The starting design is a nanobody set against Rpo11, a subunit of DNA-directed RNA polymerase from Thermoplasmata. Every structure and outcome here is a computed prediction, untested by experiment.

Target: MEIRKIKSTSNQLELEITGEDETLLNPITRVLLRYDDVEYASIIVDHPTSDKRRLYIRMKKGSSRDPITALEEAIKEARGELEDFREQFQKNKTA

Starting design: QVQLVESGGGLVQVGGSLRLSCVVSGSTSLLLTMGWYRQAPGKRREMVADILLSGTAYYAGSVKGRFTISRDNAKKTSYLQMNNVKPEDTGVYYCRLDQLGDYWGQGTQVTVSS

Structure prediction before any mutation:
Amino acid sequence: MEIRKIKSTSNQLELEITGEDETLLNPITRVLLRYDDVEYASIIVDHPTSDKRRLYIRMKKGSSRDPITALEEAIKEARGELEDFREQFQKNKTA
Amino acid sequence: QVQLVESGGGLVQVGGSLRLSCVVSGSTSLLLTMGWYRQAPGKRREMVADILLSGTAYYAGSVKGRFTISRDNAKKTSYLQMNNVKPEDTGVYYCRLDQLGDYWGQGTQVTVSS
């Protein structure tokens, strides 16, 4: 999966993401929207048949985090939630 | 396509030091969180360290104060400096890239001997 910056400022980030489906991106967007310092986050699909998606993040005024740092923390949190689910599933398997 | 290649593994004496490197290759313009995990025989793969693009680092409690993760963004490389190694540090060390999808290297063996 490739990531290209379209726009990057102190409070805005727009990425072009190639080779990722929106199933993996939605949990990350939901985590971002739970943060008190995030004003807006969304996945944008310009062409439904394309393998390209755009991820947009805007931080609130006065946020001390840049949007890339917020994204990286949201990815880590979303993966932690998935790993907790996998562990519970593995505990239910018989050896 | 993105590939991760670890290097720097090998045999190290207890109390010694070793530096692991991971080079990311392939077509990508932005690398997000890089990290190192390890796996001892018969155990689960465990987190050792993560480093954000900003340089903020996180460590497992078992390695805090002994290991240091760093990154060189121009070289697309992460480093794990292992100091004061212990026998429990023995295992296969995997480079990780968390790029809205999860990428792993093939691993490099670290063996701590007395």
């Amino acid at each position: 999966m490739e990531i290209r910056k379209i726009k990057s400022t102190s409070n805005q980030l727009e990425l072009e993401i190639t080779g990722e489906d929106e199933t993996l991106l939605n949990p990350i967007t939901r985590v971002l929207l739970r943060y008190d310092d995030v004003e807006y986050a969304s996945i944008i699909v310009d062409h439904p048949t394309s393998d390209k998606r755009r991820l947009y993040i805007r931080m609130k005024k006065g946020s001390s985090r840049d949007p890339i740092t917020a994204l990286e923390e949201a990815i880590k949190e979303a993966r932690g939630e998935l790993e907790d689910f996998r562990e519970q599933f593995q505990k239910n398997k018989t050896a | 396509q993105v590939q991760l290649v670890e290097s720097g593994g090998g045999l190290v004496q207890v109390g010694g030091s070793l530096r692991l490197s991971c080079v990311v290759s392939g077509s990508t313009s932005l690398l997000l969180t890089m990290g190192w995990y390890r796996q001892a025989p018969g155990k689960r793969r465990e987190m050792v360290a993560d480093i954000l693009l900003s340089g903020t680092a996180y460590y497992a409690g078992s390695v805090k104060g002994r290991f240091t993760i760093s990154r060189d963004n121009a070289k697309k490389t992460s480093y794990l400096q292992m100091n004061n190694v212990k026998p429990e540090d023995t295992g296969v060390y995997y480079c990780r890239l968390d790029q809205l999808g999860d990428y792993w290297g093939q691993g490099t063996q670290v063996t701590v001997s007395s």

Numbering runs sequentially along each chain, not by an antibody scheme, and mutations are always in the binder. CDR1 lies along the target's strand from Glu2 to Lys5. The binder's Thr33, Leu52 and Leu53 meet Glu72 on a target helix, while its Asp50 and Asp98 form salt bridges with that helix's Lys76 and Arg79. In CDR3, Leu100 sits among the target's Met1, Ile3, Ile17, Leu25 and Ile75. This design is the current lead until a step improves on it.

If the Ser27Asn and Leu32Asn variant were made, would its modelled grip loosen?

Prediction: Yes, greatly. Ser27 hydrogen-bonded to the target's Glu2, and Leu32 lay against its Ile3 and Glu72. The variant cannot be placed reliably, perhaps because polar asparagine is a poor partner for Ile3.

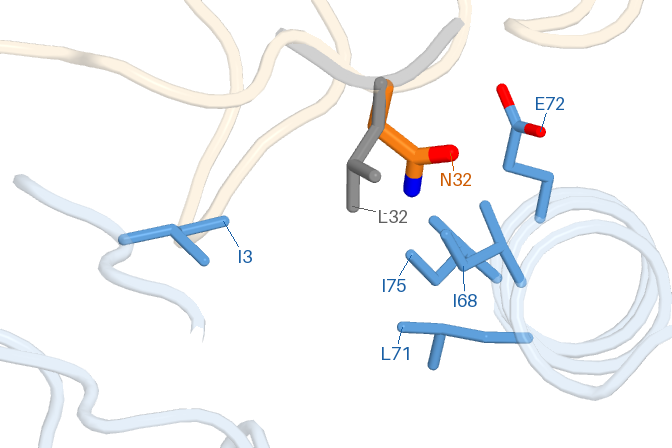
Leu32Asn, overlaid on the earlier pose, near target Ile3 and Glu72, with the old side chain gray, the new orange and target residues blue. Here and below, any dashes link polar atoms that lie close in one sampled model; the text counts only contacts that most of the models share.

Where do Thr28Pro, Tyr58Phe and Tyr103Arg belong: stronger, weaker or unchanged predicted binding?

Prediction: Weaker. Thr28 and Tyr58 only grazed the target, while Tyr103 hydrogen-bonded to its Met1 backbone. The new pose is uncertain, so contacts cannot identify the cause.

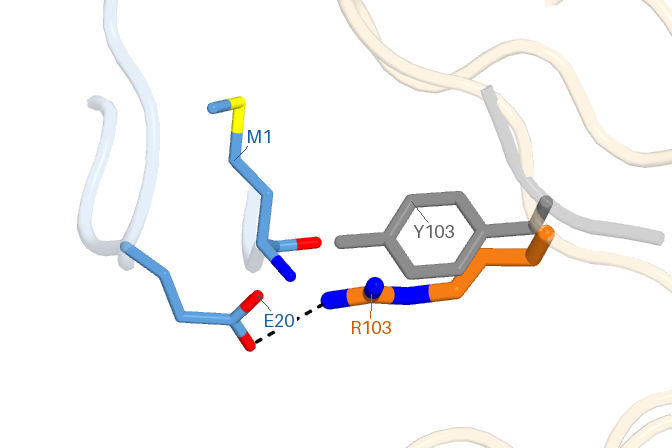
Tyr103Arg beside target Met1 and Glu20.

Is the variant with Thr33His, Leu100Ser and Asp102Gln expected to keep, gain or lose binding?

Prediction: It likely loses a great deal. No dependable pose emerges. Thr33 hydrogen-bonded to the target's Glu72, and Leu100 occupied a hydrophobic pocket that small, polar serine would presumably fill poorly.

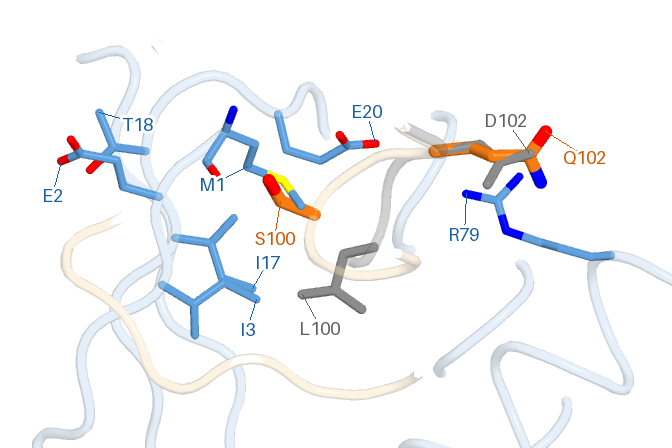
Leu100Ser and Asp102Gln, overlaid on the earlier pose, near target Ile3, Ile17 and Arg79.

What happens to modelled binding with Leu53Tyr, Gln99Leu, Leu100Phe and Gly101Ala?

Prediction: It probably improves, and this becomes the current lead. Phe100 keeps leucine's partners and also reaches the target's Ile28, Leu55 and Leu71, suggesting that the ring fills the pocket better. Leu99 stays against target Ile3 and adds a backbone hydrogen bond to Arg79. Tyr53 retains the old contacts and Ala101 remains peripheral. The binder's Ser27 and Tyr103 lose their hydrogen bonds, yet the set wins overall.

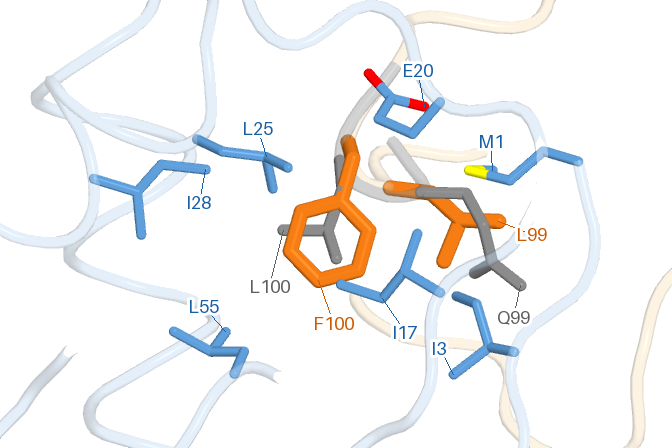
Leu100Phe and Gln99Leu with target Ile3, Ile28 and Leu55.

How would you characterise the computed effect of Thr28Leu, Ser29Phe and Leu30Tyr?

Prediction: Strongly unfavourable. Leu30 rested on the target's Ile3, Lys5 and Leu15, while its two neighbours made little contact. The placement becomes unreliable, possibly because three larger side chains crowd CDR1 against the strand.

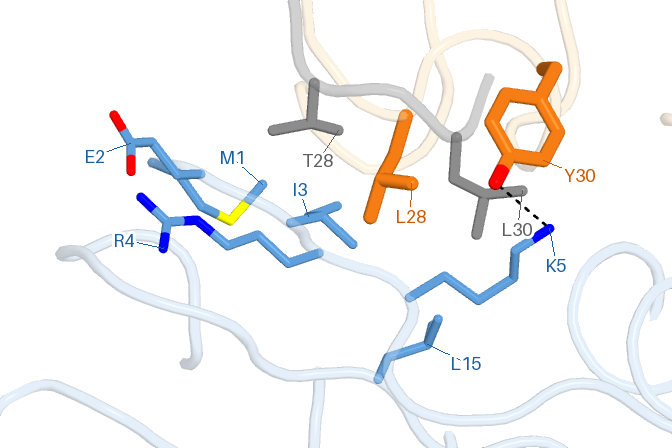
Thr28Leu and Leu30Tyr along target Ile3, Lys5 and Leu15.

After Phe100Ile, Asp102Thr and Tyr103Trp, is the binder expected to attach better?

Prediction: No, much less well. Thr102 hydrogen-bonds to the target's Arg79 and Trp103 leans on its Met1, but Ile100 no longer reaches target Leu55, Leu71 or Ile75. Gains at the rim apparently cannot repay a less well filled pocket.

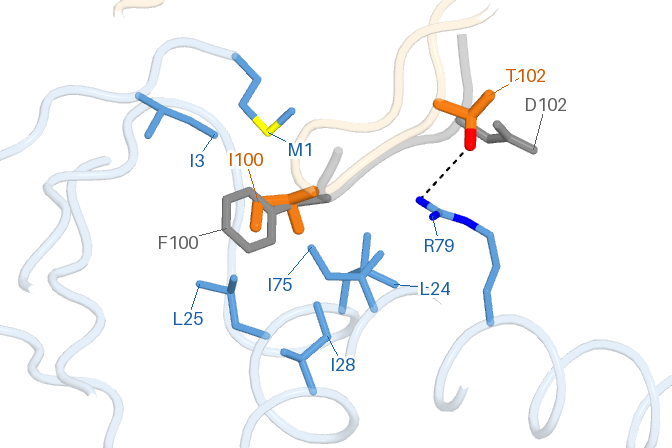
Phe100Ile and Asp102Thr with target Ile28, Ile75 and Arg79.

Would Leu30Gly and Phe100Leu cost the binder some of its modelled grip?

Prediction: Yes, much of it. The variant finds no trustworthy position. Glycine removes the side chain that covered the target's Ile3, Lys5 and Leu15, and leucine shrinks the pocket residue, so two hydrophobic supports probably weaken together.

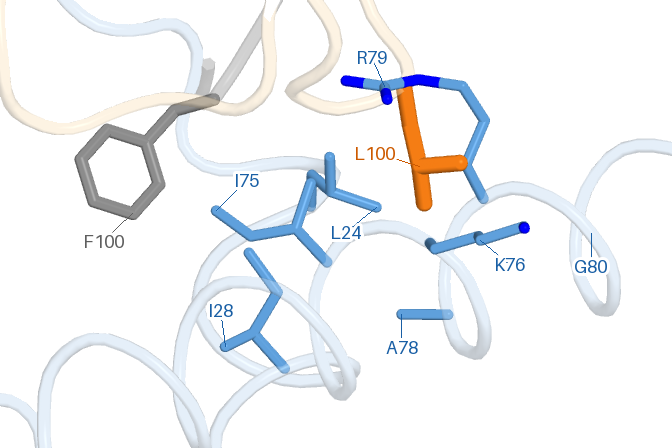
Phe100Leu, overlaid on the earlier pose, near target Leu24, Ile28 and Ile75.

Which bin suits Leu52Pro with Phe100Leu: stronger, weaker or no change in predicted binding?

Prediction: Weaker. Leu100 stays in the pocket but loses the target's Leu25, Ile28, Leu55 and Leu71, and Pro52 only skims its Glu72. Lost burial is a plausible cause, though proline may also strain CDR2.

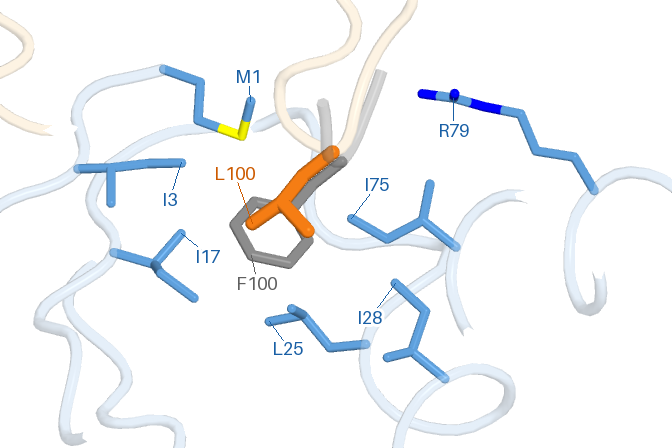
Phe100Leu among target Ile3, Ile17 and Ile75.

Should we expect Leu52Ser and Asp98Leu to keep, gain or lose binding?

Prediction: A gain is likely, and this is now the current lead. Leu98 trades a salt bridge with the target's Arg79 for contact with its Ile75 and Lys76, while Ser52 mostly lets go of Glu72. The binder's Ser27 and Ser29 gain hydrogen bonds to the target strand's backbone. Covering the helix's nonpolar atoms may be worth more than an exposed charge pair.

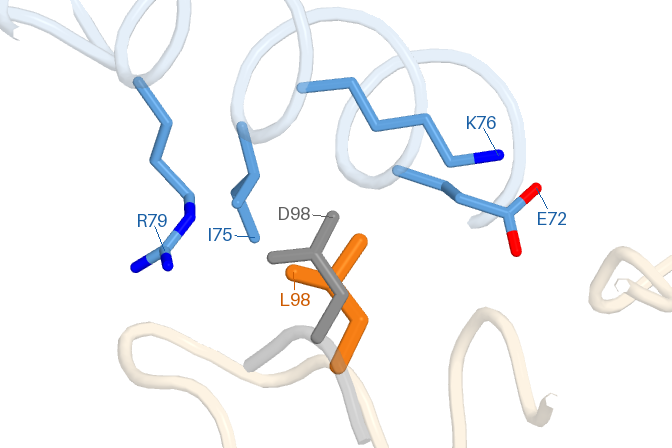
Asp98Leu against target Ile75, Lys76 and Arg79.

What becomes of modelled binding when the binder carries Ala101Gly and Tyr103Phe?

Prediction: It probably stays level, and the current lead stands. Gly101 is as peripheral as alanine was, and Phe103 meets the target's Met1 as tyrosine did. The lost methyl and hydroxyl groups seem to matter little.

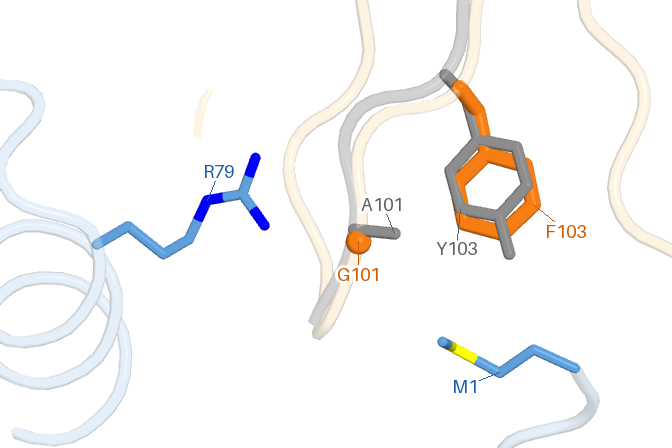
Ala101Gly and Tyr103Phe near target Met1 and Arg79.

What is the computed effect of Thr33Leu, Leu99Gly, Phe100Leu and Asp102Thr?

Prediction: Very unfavourable. The pose is unresolved. The mutations remove the hydroxyl facing the target's Glu72 and Lys76, the side chain covering its Met1 and Ile3, the pocket's ring and the charge paired with its Arg79. Any of these could contribute.

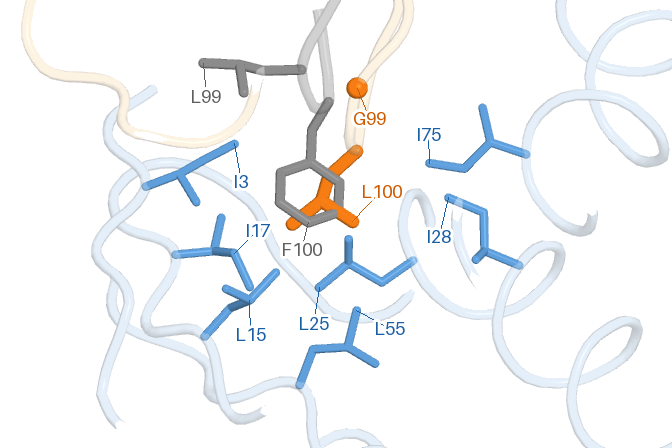
Phe100Leu and Leu99Gly with target Ile3, Leu25 and Ile75.

With Thr28Val, Ser29Asp and Ser52Leu, should the modelled binder attach better than before?

Prediction: Yes, and it takes over as the current lead. Val28 now presses against the target's Ile3. Asp29 keeps hydrogen bonds to the strand's backbone and lies along target Ile3, Arg4 and Lys5, while Leu52 regains Glu72. An acid may suit that basic stretch, although no salt bridge appears.

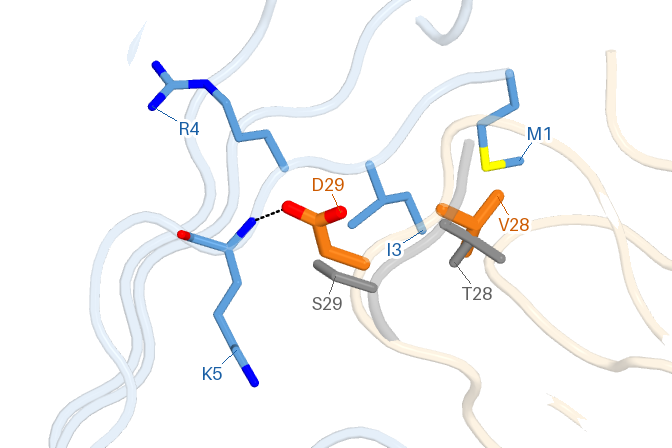
Ser29Asp and Thr28Val along target Ile3, Arg4 and Lys5.

If Asp29Ile, Leu30Phe, Leu52Arg and Phe100Ile were made, would the predicted grip slacken?

Prediction: Yes, sharply. No convincing placement remains. The strand contact, the leucine against the target's Leu13, Leu15 and Ile68, the Glu72 contact and the pocket all change together, so the cause cannot be isolated.

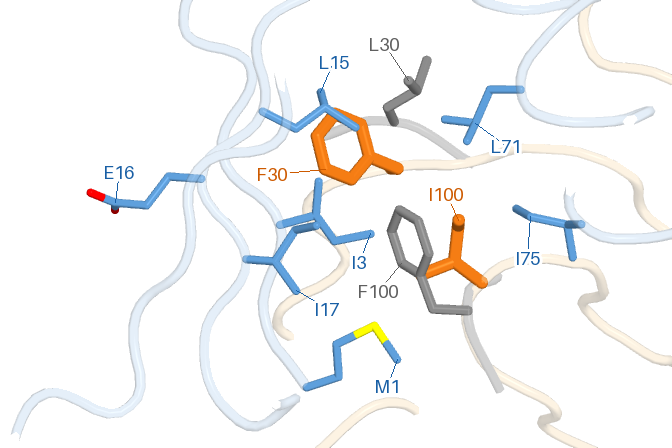
Phe100Ile and Leu30Phe, overlaid on the earlier pose, near target Ile3, Leu15 and Leu71.

Do Asp50Ser and Tyr53Leu make a stronger, weaker or unchanged binder in the model?

Prediction: A weaker one. Leu53 keeps the backbone hydrogen bond to the target's Glu72 but loses Ile68. Ser50 drops aspartate's faint contact with target Lys76, and the binder's Thr33 also slips off that lysine. Both mutations may loosen the hold on the helix.

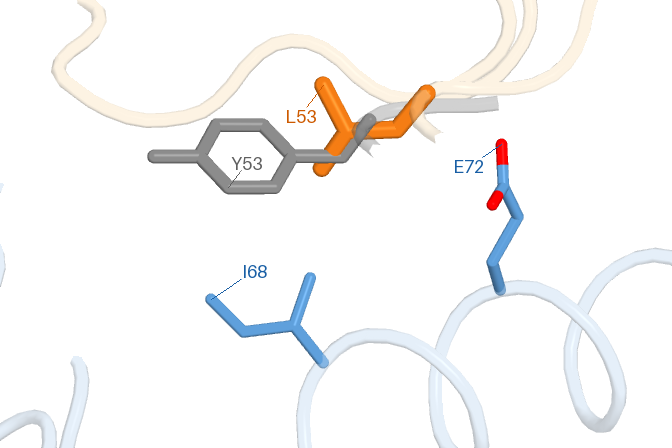
Tyr53Leu beside target Ile68 and Glu72.

Is binding expected to be kept, gained or lost with Leu30Ile, Leu52Gly, Ser54Asp and Tyr58Lys?

Prediction: Likely kept, leaving the current lead in place. Ile30 holds the target's Leu15 and exchanges Leu13 and Ile68 for Ile3. Gly52 and Asp54 merely brush the target, and Lys58 stays clear. A similar hydrophobe seems acceptable at 30, and the side chain at 52 looks dispensable.

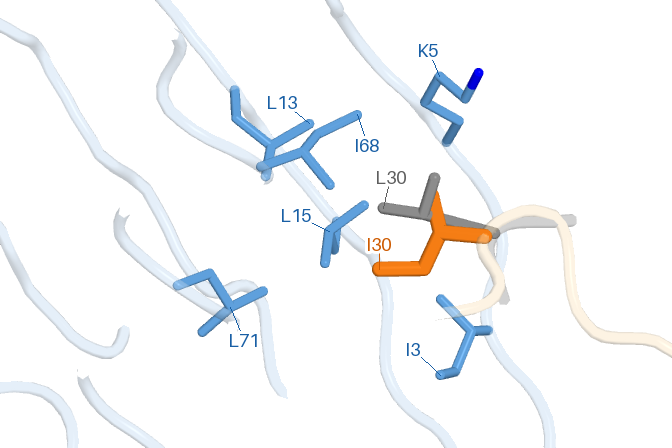
Leu30Ile among target Ile3, Leu13 and Leu15.

How does modelled binding respond to Thr33Gly, Leu52Phe, Tyr53Phe and Phe100Leu?

Prediction: It probably deteriorates badly. The binder's position is too uncertain to read new contacts. Glycine cannot supply threonine's side-chain hydrogen bond to the target's Glu72, and the pocket again loses its ring, which may outweigh the CDR2 changes.

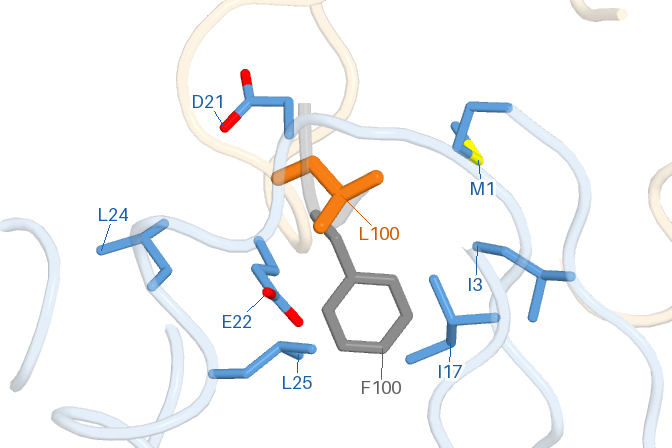
Phe100Leu near target Ile17, Leu24 and Leu25.

How would you describe the computed effect of Ser27Lys, Thr33Trp and Leu98Glu?

Prediction: Heavily unfavourable. Yet Lys27 keeps serine's contacts, Trp33 still hydrogen-bonds to the target's Glu72, and Glu98 forms salt bridges with its Lys76 and Arg79. The binder's Tyr103 loses target Met1, but contacts hardly explain so large a drop. Burying a charge at 98 or fitting a bulky ring at 33 may be costly.

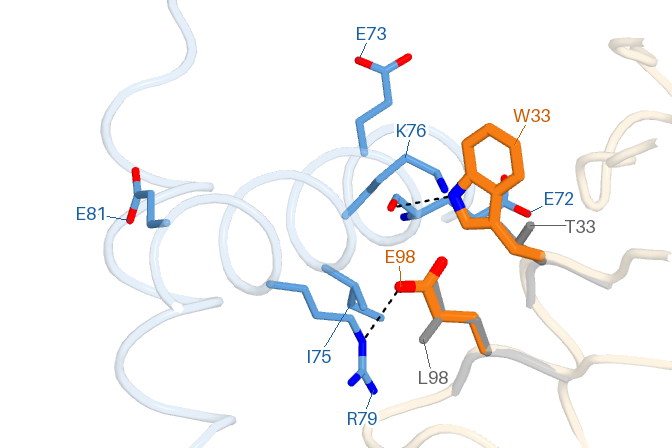
Leu98Glu and Thr33Trp with target Glu72, Lys76 and Arg79.

Are Asp29Tyr, Leu30Phe, Thr33Ala and Phe100Tyr expected to help the binder attach?

Prediction: No, it attaches far less well. The variant has no credible pose. Rings may crowd the target's strand, alanine lacks the hydroxyl that met its Glu72, and tyrosine brings a polar group to an oily pocket.

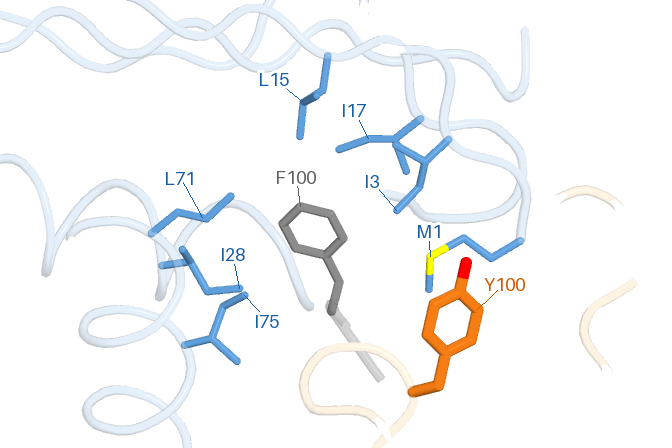
Phe100Tyr, overlaid on the earlier pose, near target Ile17, Ile28 and Leu71.

Would the modelled grip loosen with Val28Thr, Asp29Ser, Tyr53Leu and Phe100Leu?

Prediction: Yes, considerably. All four restore starting residues. Leu100 touches the target's Leu24 but loses Leu25, Ile28, Leu55 and Leu71. Thr28 and Ser29 engage the strand less, while Leu53 keeps tyrosine's contacts. The loss therefore seems to lie in the pocket and along the strand.

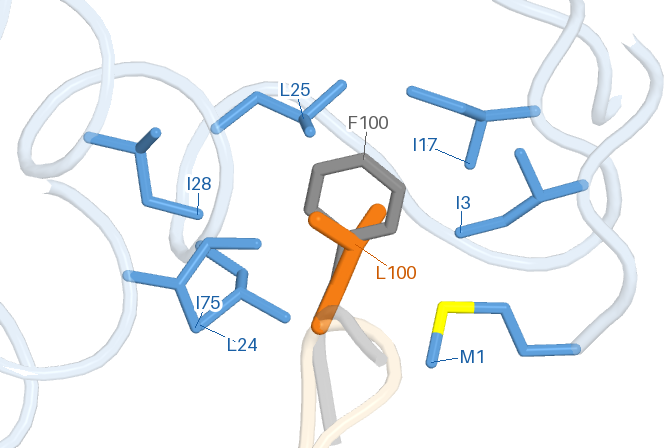
Phe100Leu among target Ile3, Leu24 and Ile75.

The best design overall is the one made by Thr28Val, Ser29Asp and Ser52Leu. It also carries Leu53Tyr, Asp98Leu, Gln99Leu, Leu100Phe and Gly101Ala, with position 52 back at its original leucine. It is predicted to bind far better than the start, and its interface is modelled with confidence.

Final design: QVQLVESGGGLVQVGGSLRLSCVVSGSVDLLLTMGWYRQAPGKRREMVADILYSGTAYYAGSVKGRFTISRDNAKKTSYLQMNNVKPEDTGVYYCRLLLFADYWGQGTQVTVSS

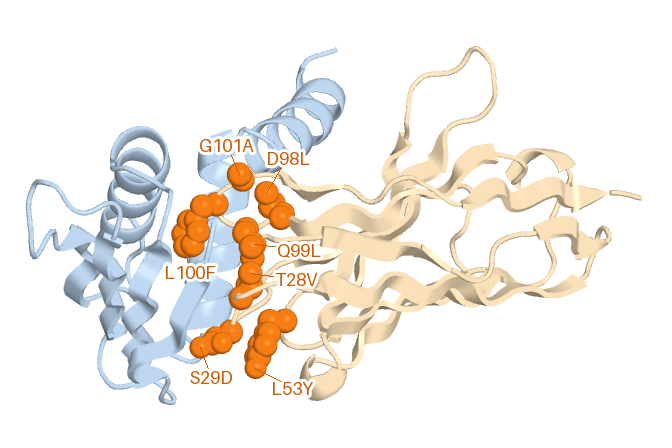
The whole final complex, with the target pale blue, the binder pale orange and side chains that differ from the start as orange spheres.

Although no mutation was tested alone, the predictions favor phenylalanine at binder position 100, filling the target pocket lined by Ile3, Ile17, Leu25, Ile28, Leu55, Leu71 and Ile75. Every variant that replaced it fared worse. Beside it, they favor leucines at 98 and 99, covering the target's Ile75 and Ile3, with the binder's Asp102 paired to target Arg79 at the rim.

Along the target's strand, they favor backbone hydrogen bonds from binder positions 27 and 29, with Val28, Asp29 and leucine or isoleucine at 30. Against its helix, they favor the binder's Leu32, a small hydrogen-bonding Thr33 facing Glu72, and Tyr53 over Ile68. Binder positions 52, 54, 58 and 101 look more forgiving.

The changes to avoid, on these predictions, are smaller or more polar residues at 100, aromatic rings at 29 and 30, replacing Thr33, and an acid at 98, however attractive its salt bridges look.